# Fitting a nanobody to a HicB antitoxin

A phenylalanine near the end of a helix is the landmark of this site on a HicB family antitoxin, from a type II toxin-antitoxin system of Betaproteobacteria. The binder is a nanobody. Nothing here is measured: every structure and binding effect is a computational prediction.

Target sequence: MVTFMAFVRRQADGSCTVEFPDLPGCVAVAAHPEHAGALAGDELARYLAALTQFGEPIPKPSSNAQLAHDPRRGNAELVAFGIDPRLLGLAHALTYHTL

Starting nanobody: QVQLQESGGGLVQAGGSLRLSCAASGNTSSFAGMGWYRQAPGKEREFVAAIISPDYTLYADSVKGRFTISRDNAKNTVYLQMNSLKPEDTAVYYCASDLNRYWGQGTQVTVSS

Backbone model:
């Protein structure tokens, strides 16, 4: 299990943004905050699968402590998202090289 | 299943520009990564460009600085802006998705000297 921290922000229009500081451009926007977790989890999974597809490295996740004081956080809430990179790698291998 | 349709190919003089589009439809969970490949007659298909996110793009060395890949998520469409085209860029251009499992039928780009 690998855990990526995300910055979660509520916008003035009521929407919610989830941004993963360790993954450039990995962002989900939910029109309704109750959907933010699922949409961000899906985008995280998509992003990591794409890194694997093109042979790009998966960055080491920053710790909660590192991000708690990161200037990019501002007023964002820190939320942890867990993912099993073996299942992502196996799923990609299985789409091309079925067991 | 994912369906990919390329458009925007054509004949252009060296130094010119073209913008290719790849419209994707079907099961969006298979849109892990989208990219462009090309194949010239008698040659193997080669990687051109890929987009992981708006802030994470990849290019073959032969096109870096001349081609720009982008994506419009609202339209499920990926674009390849090709500037400063050379005769060596002549090929059928294919878009691909889902670990290169799904491919479009291709669009011909011909660059004349």
């Amino acid at each position: 299990m690998v855990t990526f921290m995300a910055f979660v922000r509520r916008q003035a229009d009521g929407s919610c943004t989830v941004e993963f500081p360790d993954l450039p451009g990995c962002v989900a926007v939910a029109a309704h905050p109750e959907h933010a977790g699922a949409l961000a989890g899906d985008e995280l999974a998509r992003y990591l699968a794409a890194l694997t597809q093109f042979g790009e490295p998966i960055p080491k996740p920053s710790s909660n402590a590192q991000l708690a004081h990161d200037p990019r956080r501002g007023n964002a809430e820190l939320v942890a998202f867990g993912i099993d990179p073996r299942l992502l790698g196996l799923a990609h291998a299985l789409t091309y090289h079925t067991l | 299943q994912v369906q990919l349709q390329e458009s925007g190919g054509g004949l252009v003089q060296a130094g010119g520009s073209l913008r290719l589009s790849c419209a994707a439809s079907g099961n969006t969970s298979s849109f892990a990564g989208m990219g462009w490949y090309r194949q010239a007659p008698g040659k193997e298909r080669e990687f051109v460009a890929a987009i992981i996110s708006p802030d994470y793009t990849l290019y073959a060395d032969s096109v870096k600085g001349r081609f720009t890949i982008s994506r419009d998520n609202a339209k499920n469409t990926v674009y390849l802006q090709m500037n400063s085209l050379k005769p060596e860029d002549t090929a059928v251009y294919y878009c691909a998705s889902d670990l290169n499992r799904y491919w479009g039928q291709g669009t011909q780009v011909t660059v004349s000297s």

Numbering is sequential along each chain, not an antibody scheme. The landmark is target F54, against which binder F47, A50 and L58 rest. Each candidate is compared with the parent sequence, the best design so far.

## CDR1 and its neighbours along the target helix

Problem: Binder G33 hydrogen-bonds through its backbone to target Q53, D55 lies against target P24 and G25, and R101 grazes target T95. How would you characterise the effect of G33L, D55G and R101D?

Solution: Unfavourable: predicted binding suffers. L33 meets target A50, but the pose shifts, backbone bonds to target Q53 and R46 disappear, and positions 55 and 101 make no steady contact. The three effects cannot be separated.

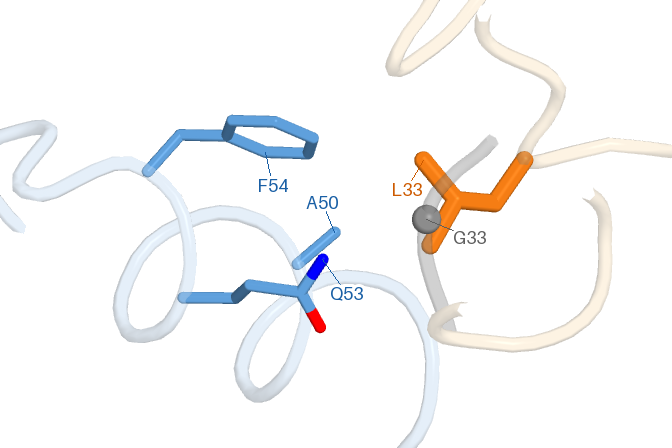
G33L near target A50, Q53 and F54, with the old residue gray, the new orange and the target blue. Throughout, dashed lines are the polar contacts of just the one model drawn; some don't hold up in repeat predictions, and the text doesn't count them.

Problem: Does G33Y alone, replacing the glycine bonded to target Q53, push affinity up or down?

Solution: Far down, in the prediction, with no reliable pose. There is probably no room for a ring where the backbone approaches the helix so closely.

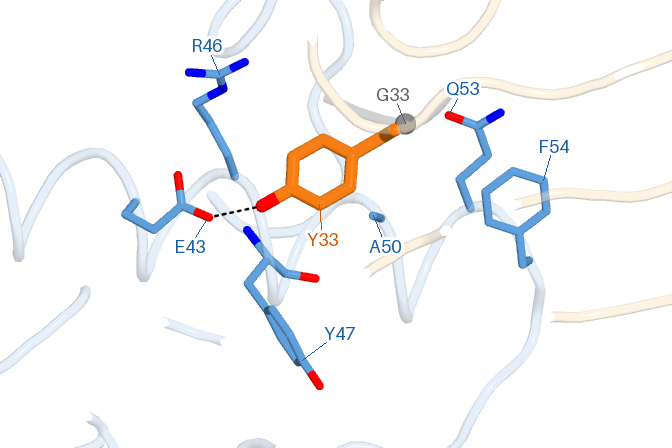
G33Y near target Y47, A50 and Q53.

Problem: Binder Y56 touches target L51 and hydrogen-bonds to target E56, while L99 rests on target Q53 and H92. Would a candidate with Y56L and L99Y bind better or worse?

Solution: Much worse than the parent sequence, as modelled, and its placement is uncertain. Losing the hydroxyl at 56 or adding bulk at 99 could be responsible.

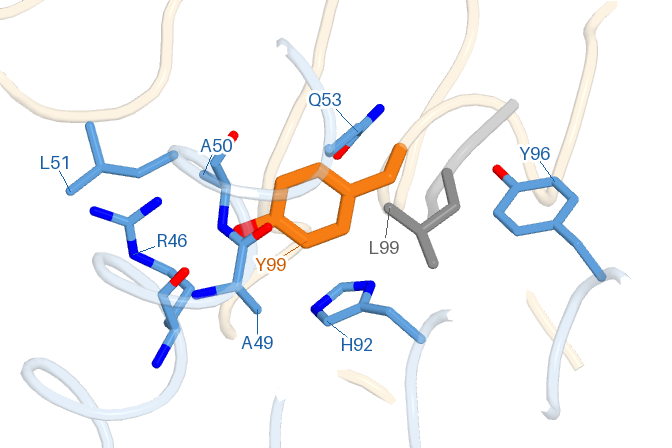
L99Y overlaid on the parent pose, near target Q53, H92 and Y96.

Problem: Binder A32 skims the target helix from R46 to Q53, G33 bonds to that glutamine, and N100 grazes it. Would A32Y, G33L and N100W be a step backward?

Solution: Yes, predicted binding worsens greatly. No dependable pose emerges, perhaps because three enlarged side chains hold the loops off the helix.

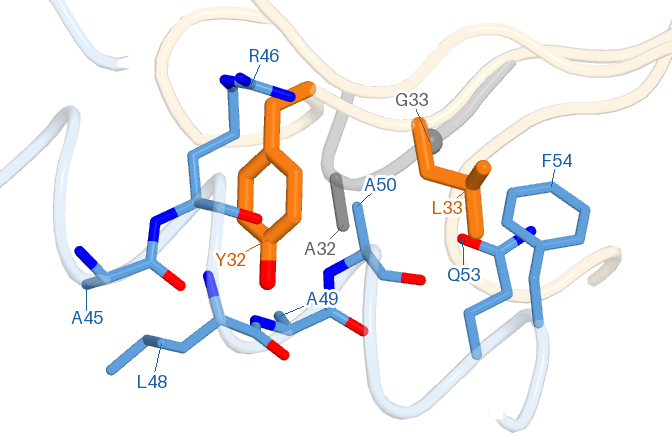
A32Y and G33L overlaid on the parent pose, near target R46, A50 and Q53.

Problem: Binder I52 nestles against target Y47, A50 and L51, its backbone bonded to target R46. G33 bonds to target Q53, which D98 brushes. What is the effect of G33A, I52L and D98P?

Solution: Very unfavourable: computed binding suffers, and the pose is unresolved. An added methyl or moved branch may spoil a close fit, or proline may distort CDR3.

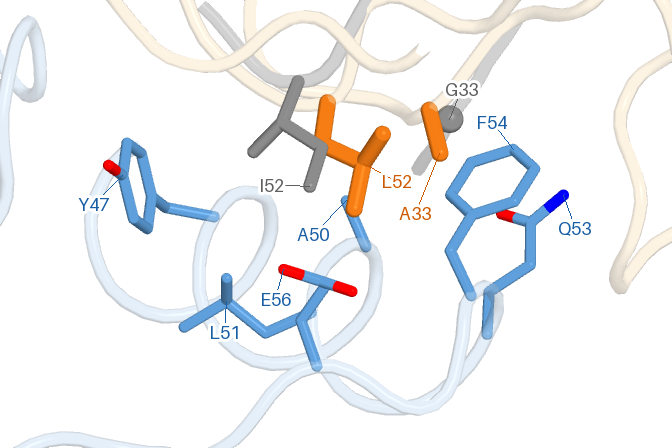
I52L and G33A overlaid on the parent pose, near target Y47, A50 and L51.

Problem: Binder D98 hardly reaches target Q53. In your opinion, does D98I raise or lower affinity?

Solution: Predicted affinity drops steeply, leaving no trustworthy pose. The contacts do not explain this, though the aspartate might support its own loop.

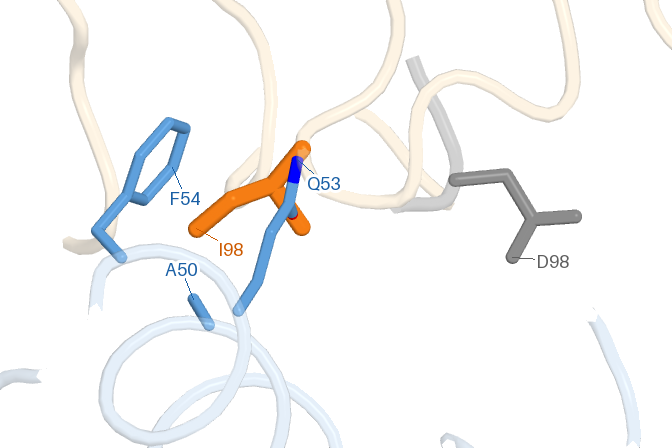
D98I overlaid on the parent pose, near target A50, Q53 and F54.

## CDR2, from target F54 to the P24 loop

Problem: Binder A50 touches target F54, while Y56 lies on target L51 and bonds to target E56. Would A50S with Y56F bind better or worse?

Solution: Far worse, by prediction, with no settled placement. A new hydroxyl beside a nonpolar ring and a missing one beside a carboxylate could each be costly.

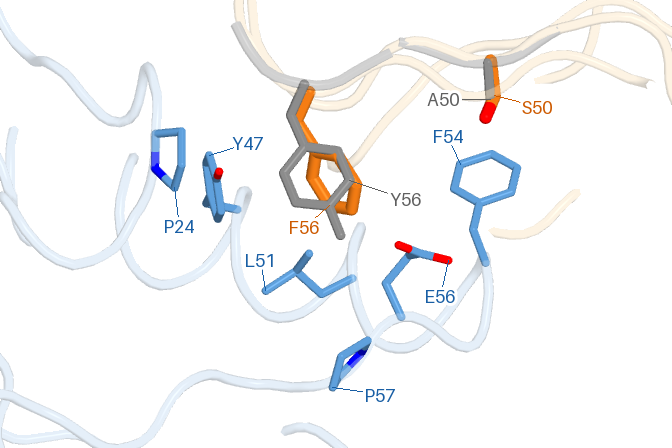
Y56F and A50S overlaid on the parent pose, near target L51, F54 and E56.

Problem: Binder L58 contacts target F54 and E56, and L99 contacts target Q53 and H92. Would L58W with L99I set the design back?

Solution: Yes, modelled binding worsens sharply. W58 adds target L51 and a bond to the F54 backbone, while I99 only grazes target Y96. The binder shifts and loses hydrogen bonds to target P24, R46 and Q53, which probably outweighs the new packing.

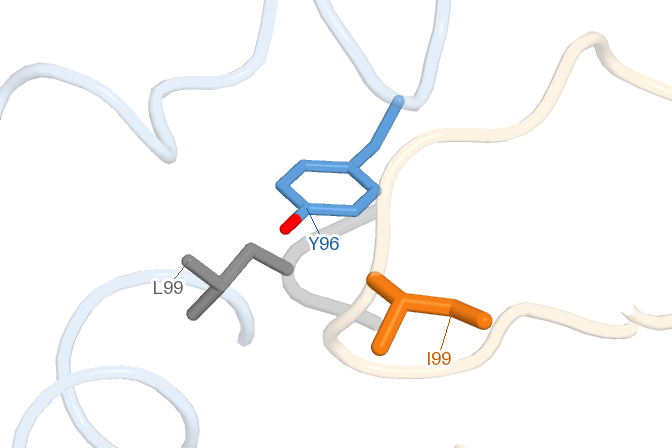
L99I near target Y96, with the parent overlaid on the new pose.

Problem: Binder S53 bonds to the backbone of target P24 and fits against target G25 and Y47. How would you characterise S53N?

Solution: Strongly unfavourable for predicted binding, with no convincing pose. Asparagine can also donate a hydrogen bond, but is probably too long for this niche.

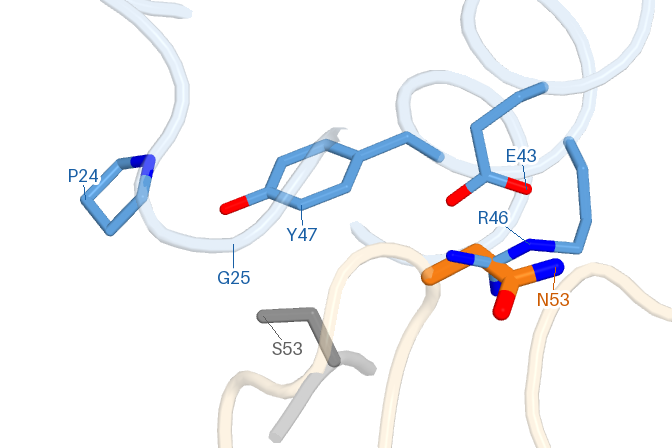
S53N overlaid on the parent pose, near target P24, G25 and Y47.

Problem: Binder G33 bonds to target Q53, and I52 covers target Y47, A50 and L51. Which way do G33R and I52T push affinity?

Solution: Far down, the prediction says, and the pose is undetermined. Arginine may crowd the helix, and threonine may cover the nonpolar patch poorly.

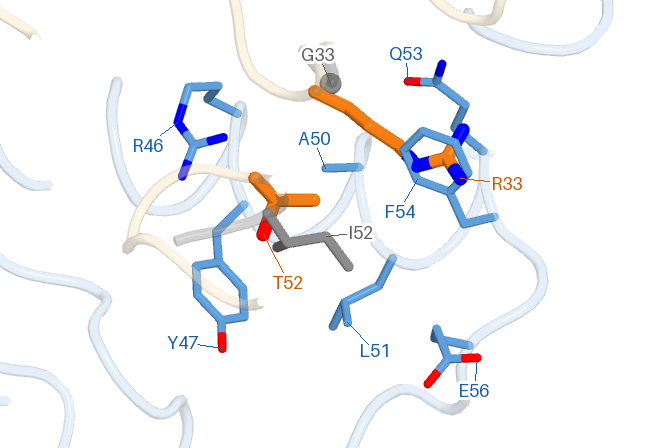
I52T and G33R overlaid on the parent pose, near target Y47, L51 and Q53.

## The loops around target Q53

Problem: Binder N100 only brushes target Q53. Would the N100G candidate bind better or worse?

Solution: Better, as computed, and it becomes the parent sequence. G100 has no steady target contact, so the reason is unclear; glycine may ease the loop's shape in this background.

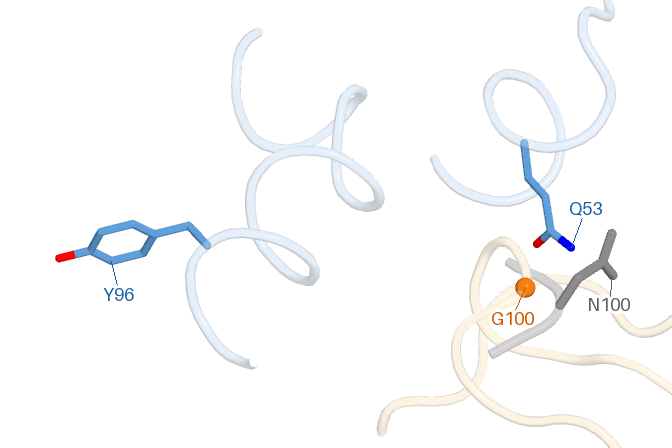
N100G near target Q53 and Y96.

Problem: Binder A32 lightly touches target R46, A50 and Q53. Would A32R be a step backward?

Solution: Yes, a long one for predicted binding, with no reliable pose. Bulk and a positive charge near target R46 are both plausible causes.

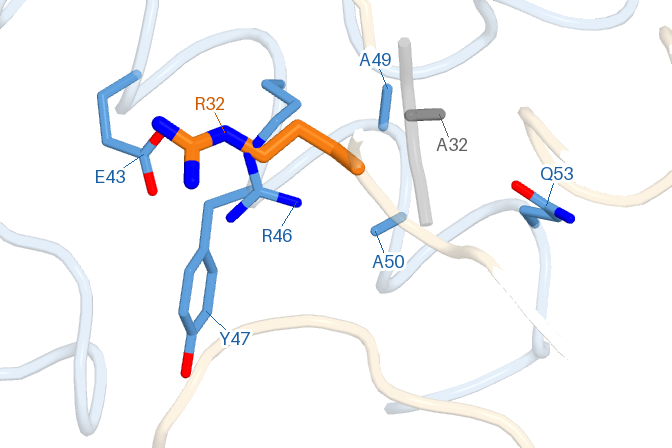
A32R overlaid on the parent pose, near target E43, R46 and A50.

Problem: Binder L58 rests on target F54 and E56, and L99 on target Q53. What effect do L58V and L99Q have?

Solution: Neutral: predicted binding is about the same, so the parent sequence stays. V58 keeps target E56, but both it and binder I52 lose target F54. Q99 bonds to the target Q53 backbone, perhaps compensating.

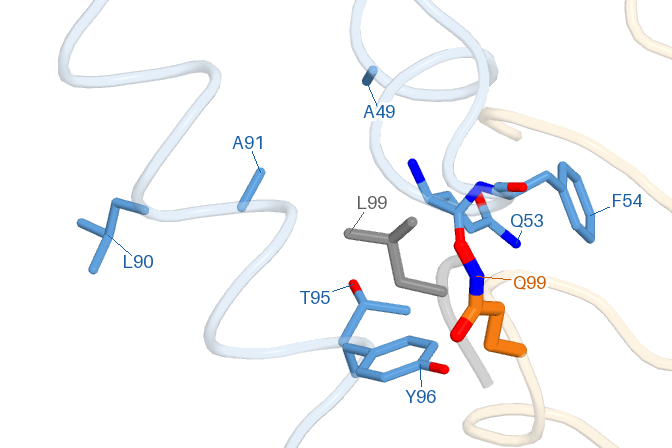
L99Q near target Q53, L90 and A91.

## The target's P24 loop and F54 patch

Problem: Binder D55 lies against target P24 and G25, L58 against target F54 and E56, and L99 against target Q53. Do D55L, L58V and L99Q move affinity up or down?

Solution: Up, by prediction, and all three substitutions enter the parent sequence. L55 keeps both contacts, binder Y56 gains target P24, V58 gives up target F54, and Q99 bonds through its backbone to target Q53. Only D55L distinguishes this candidate from the previous one, suggesting that a nonpolar side chain suits the proline and glycine surface.

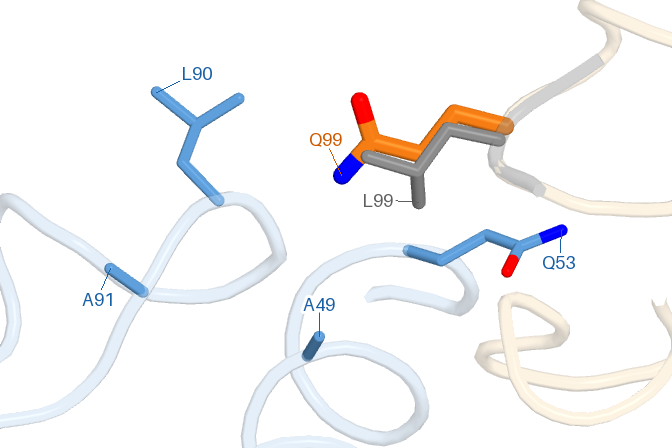
L99Q near target A49, Q53 and A91.

Problem: Binder L55 covers target P24 and G25, and V58 touches target E56. Would L55F with V58L bind better or worse?

Solution: Much worse, as modelled. L58 regains target F54, but F55 scarcely reaches the loop, and the shifted binder loses backbone bonds to target R46 and packing between S53 and target Y47. Since earlier parents tolerate L58, the rigid ring is the likelier cause.

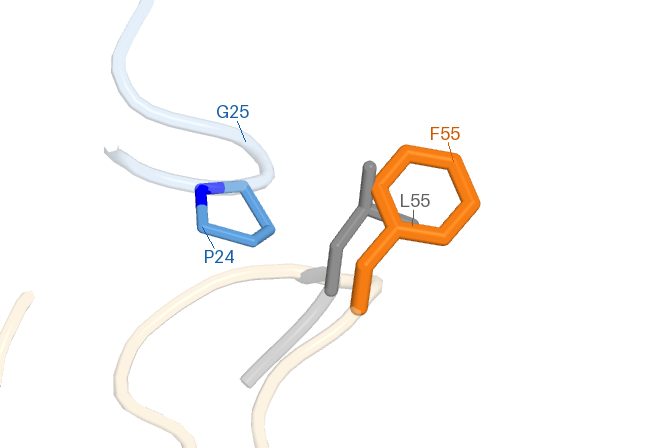
L55F near target P24 and G25.

Problem: Binder G35 just reaches target F54, and G100 just reaches target Q53. Would G35S with G100N be a step backward?

Solution: No, a predicted step forward, and both are kept. S35 packs against target F54, and N100 now hydrogen-bonds to target Q53. Binder S30 gains a bond to target E43, and Q99 to the target A91 backbone, although backbone bonds to target R46 and the Y56 contact with target P24 are lost. Asparagine's value may depend on its neighbours, but neither substitution is isolated here.

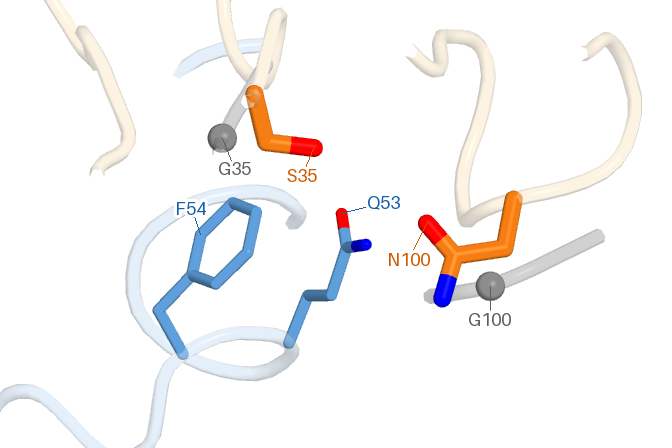
G100N and G35S near target Q53 and F54.

Problem: Binder S35 meets target F54, and I52 meets target Y47, A50 and L51. How would you characterise S35I with I52Y?

Solution: Very unfavourable: computed binding suffers, and no credible pose is found. Either larger side chain may overfill a snug space.

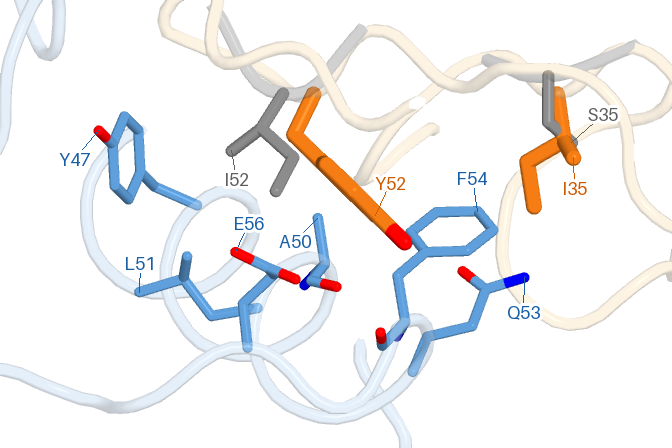
I52Y and S35I overlaid on the parent pose, near target Y47, L51 and F54.

## The whole interface

The best design carries G35S, D55L, L58V and L99Q. It is predicted to bind far better than the start, with a confidently modelled interface.

Final nanobody: QVQLQESGGGLVQAGGSLRLSCAASGNTSSFAGMSWYRQAPGKEREFVAAIISPLYTVYADSVKGRFTISRDNAKNTVYLQMNSLKPEDTAVYYCASDQNRYWGQGTQVTVSS

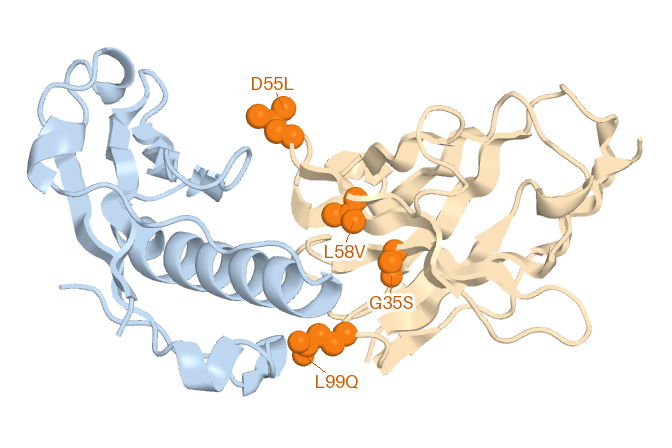
The final complex, with the target pale blue, the binder pale orange and side chains that differ from the start as orange spheres.

The predictions favor a close fit to the target helix: binder I52 on target Y47, A50 and L51, and small S35 and A50 joining aromatic F47 around target F54. At target P24 and G25, they favor a short hydrogen-bond donor at binder position 53 and leucine at 55. Polar groups complete the modelled interface, with binder Y56 bonding to target E56, S29 and S30 to target R46 and E43, Q99 to the backbone of target G89 and A91, and N100 to target Q53.

The main thing to avoid is added bulk. Every candidate that enlarges binder A32, G33 or S53, or replaces I52, Y56 or D98, is predicted to bind worse, although many carry other substitutions that may share the blame.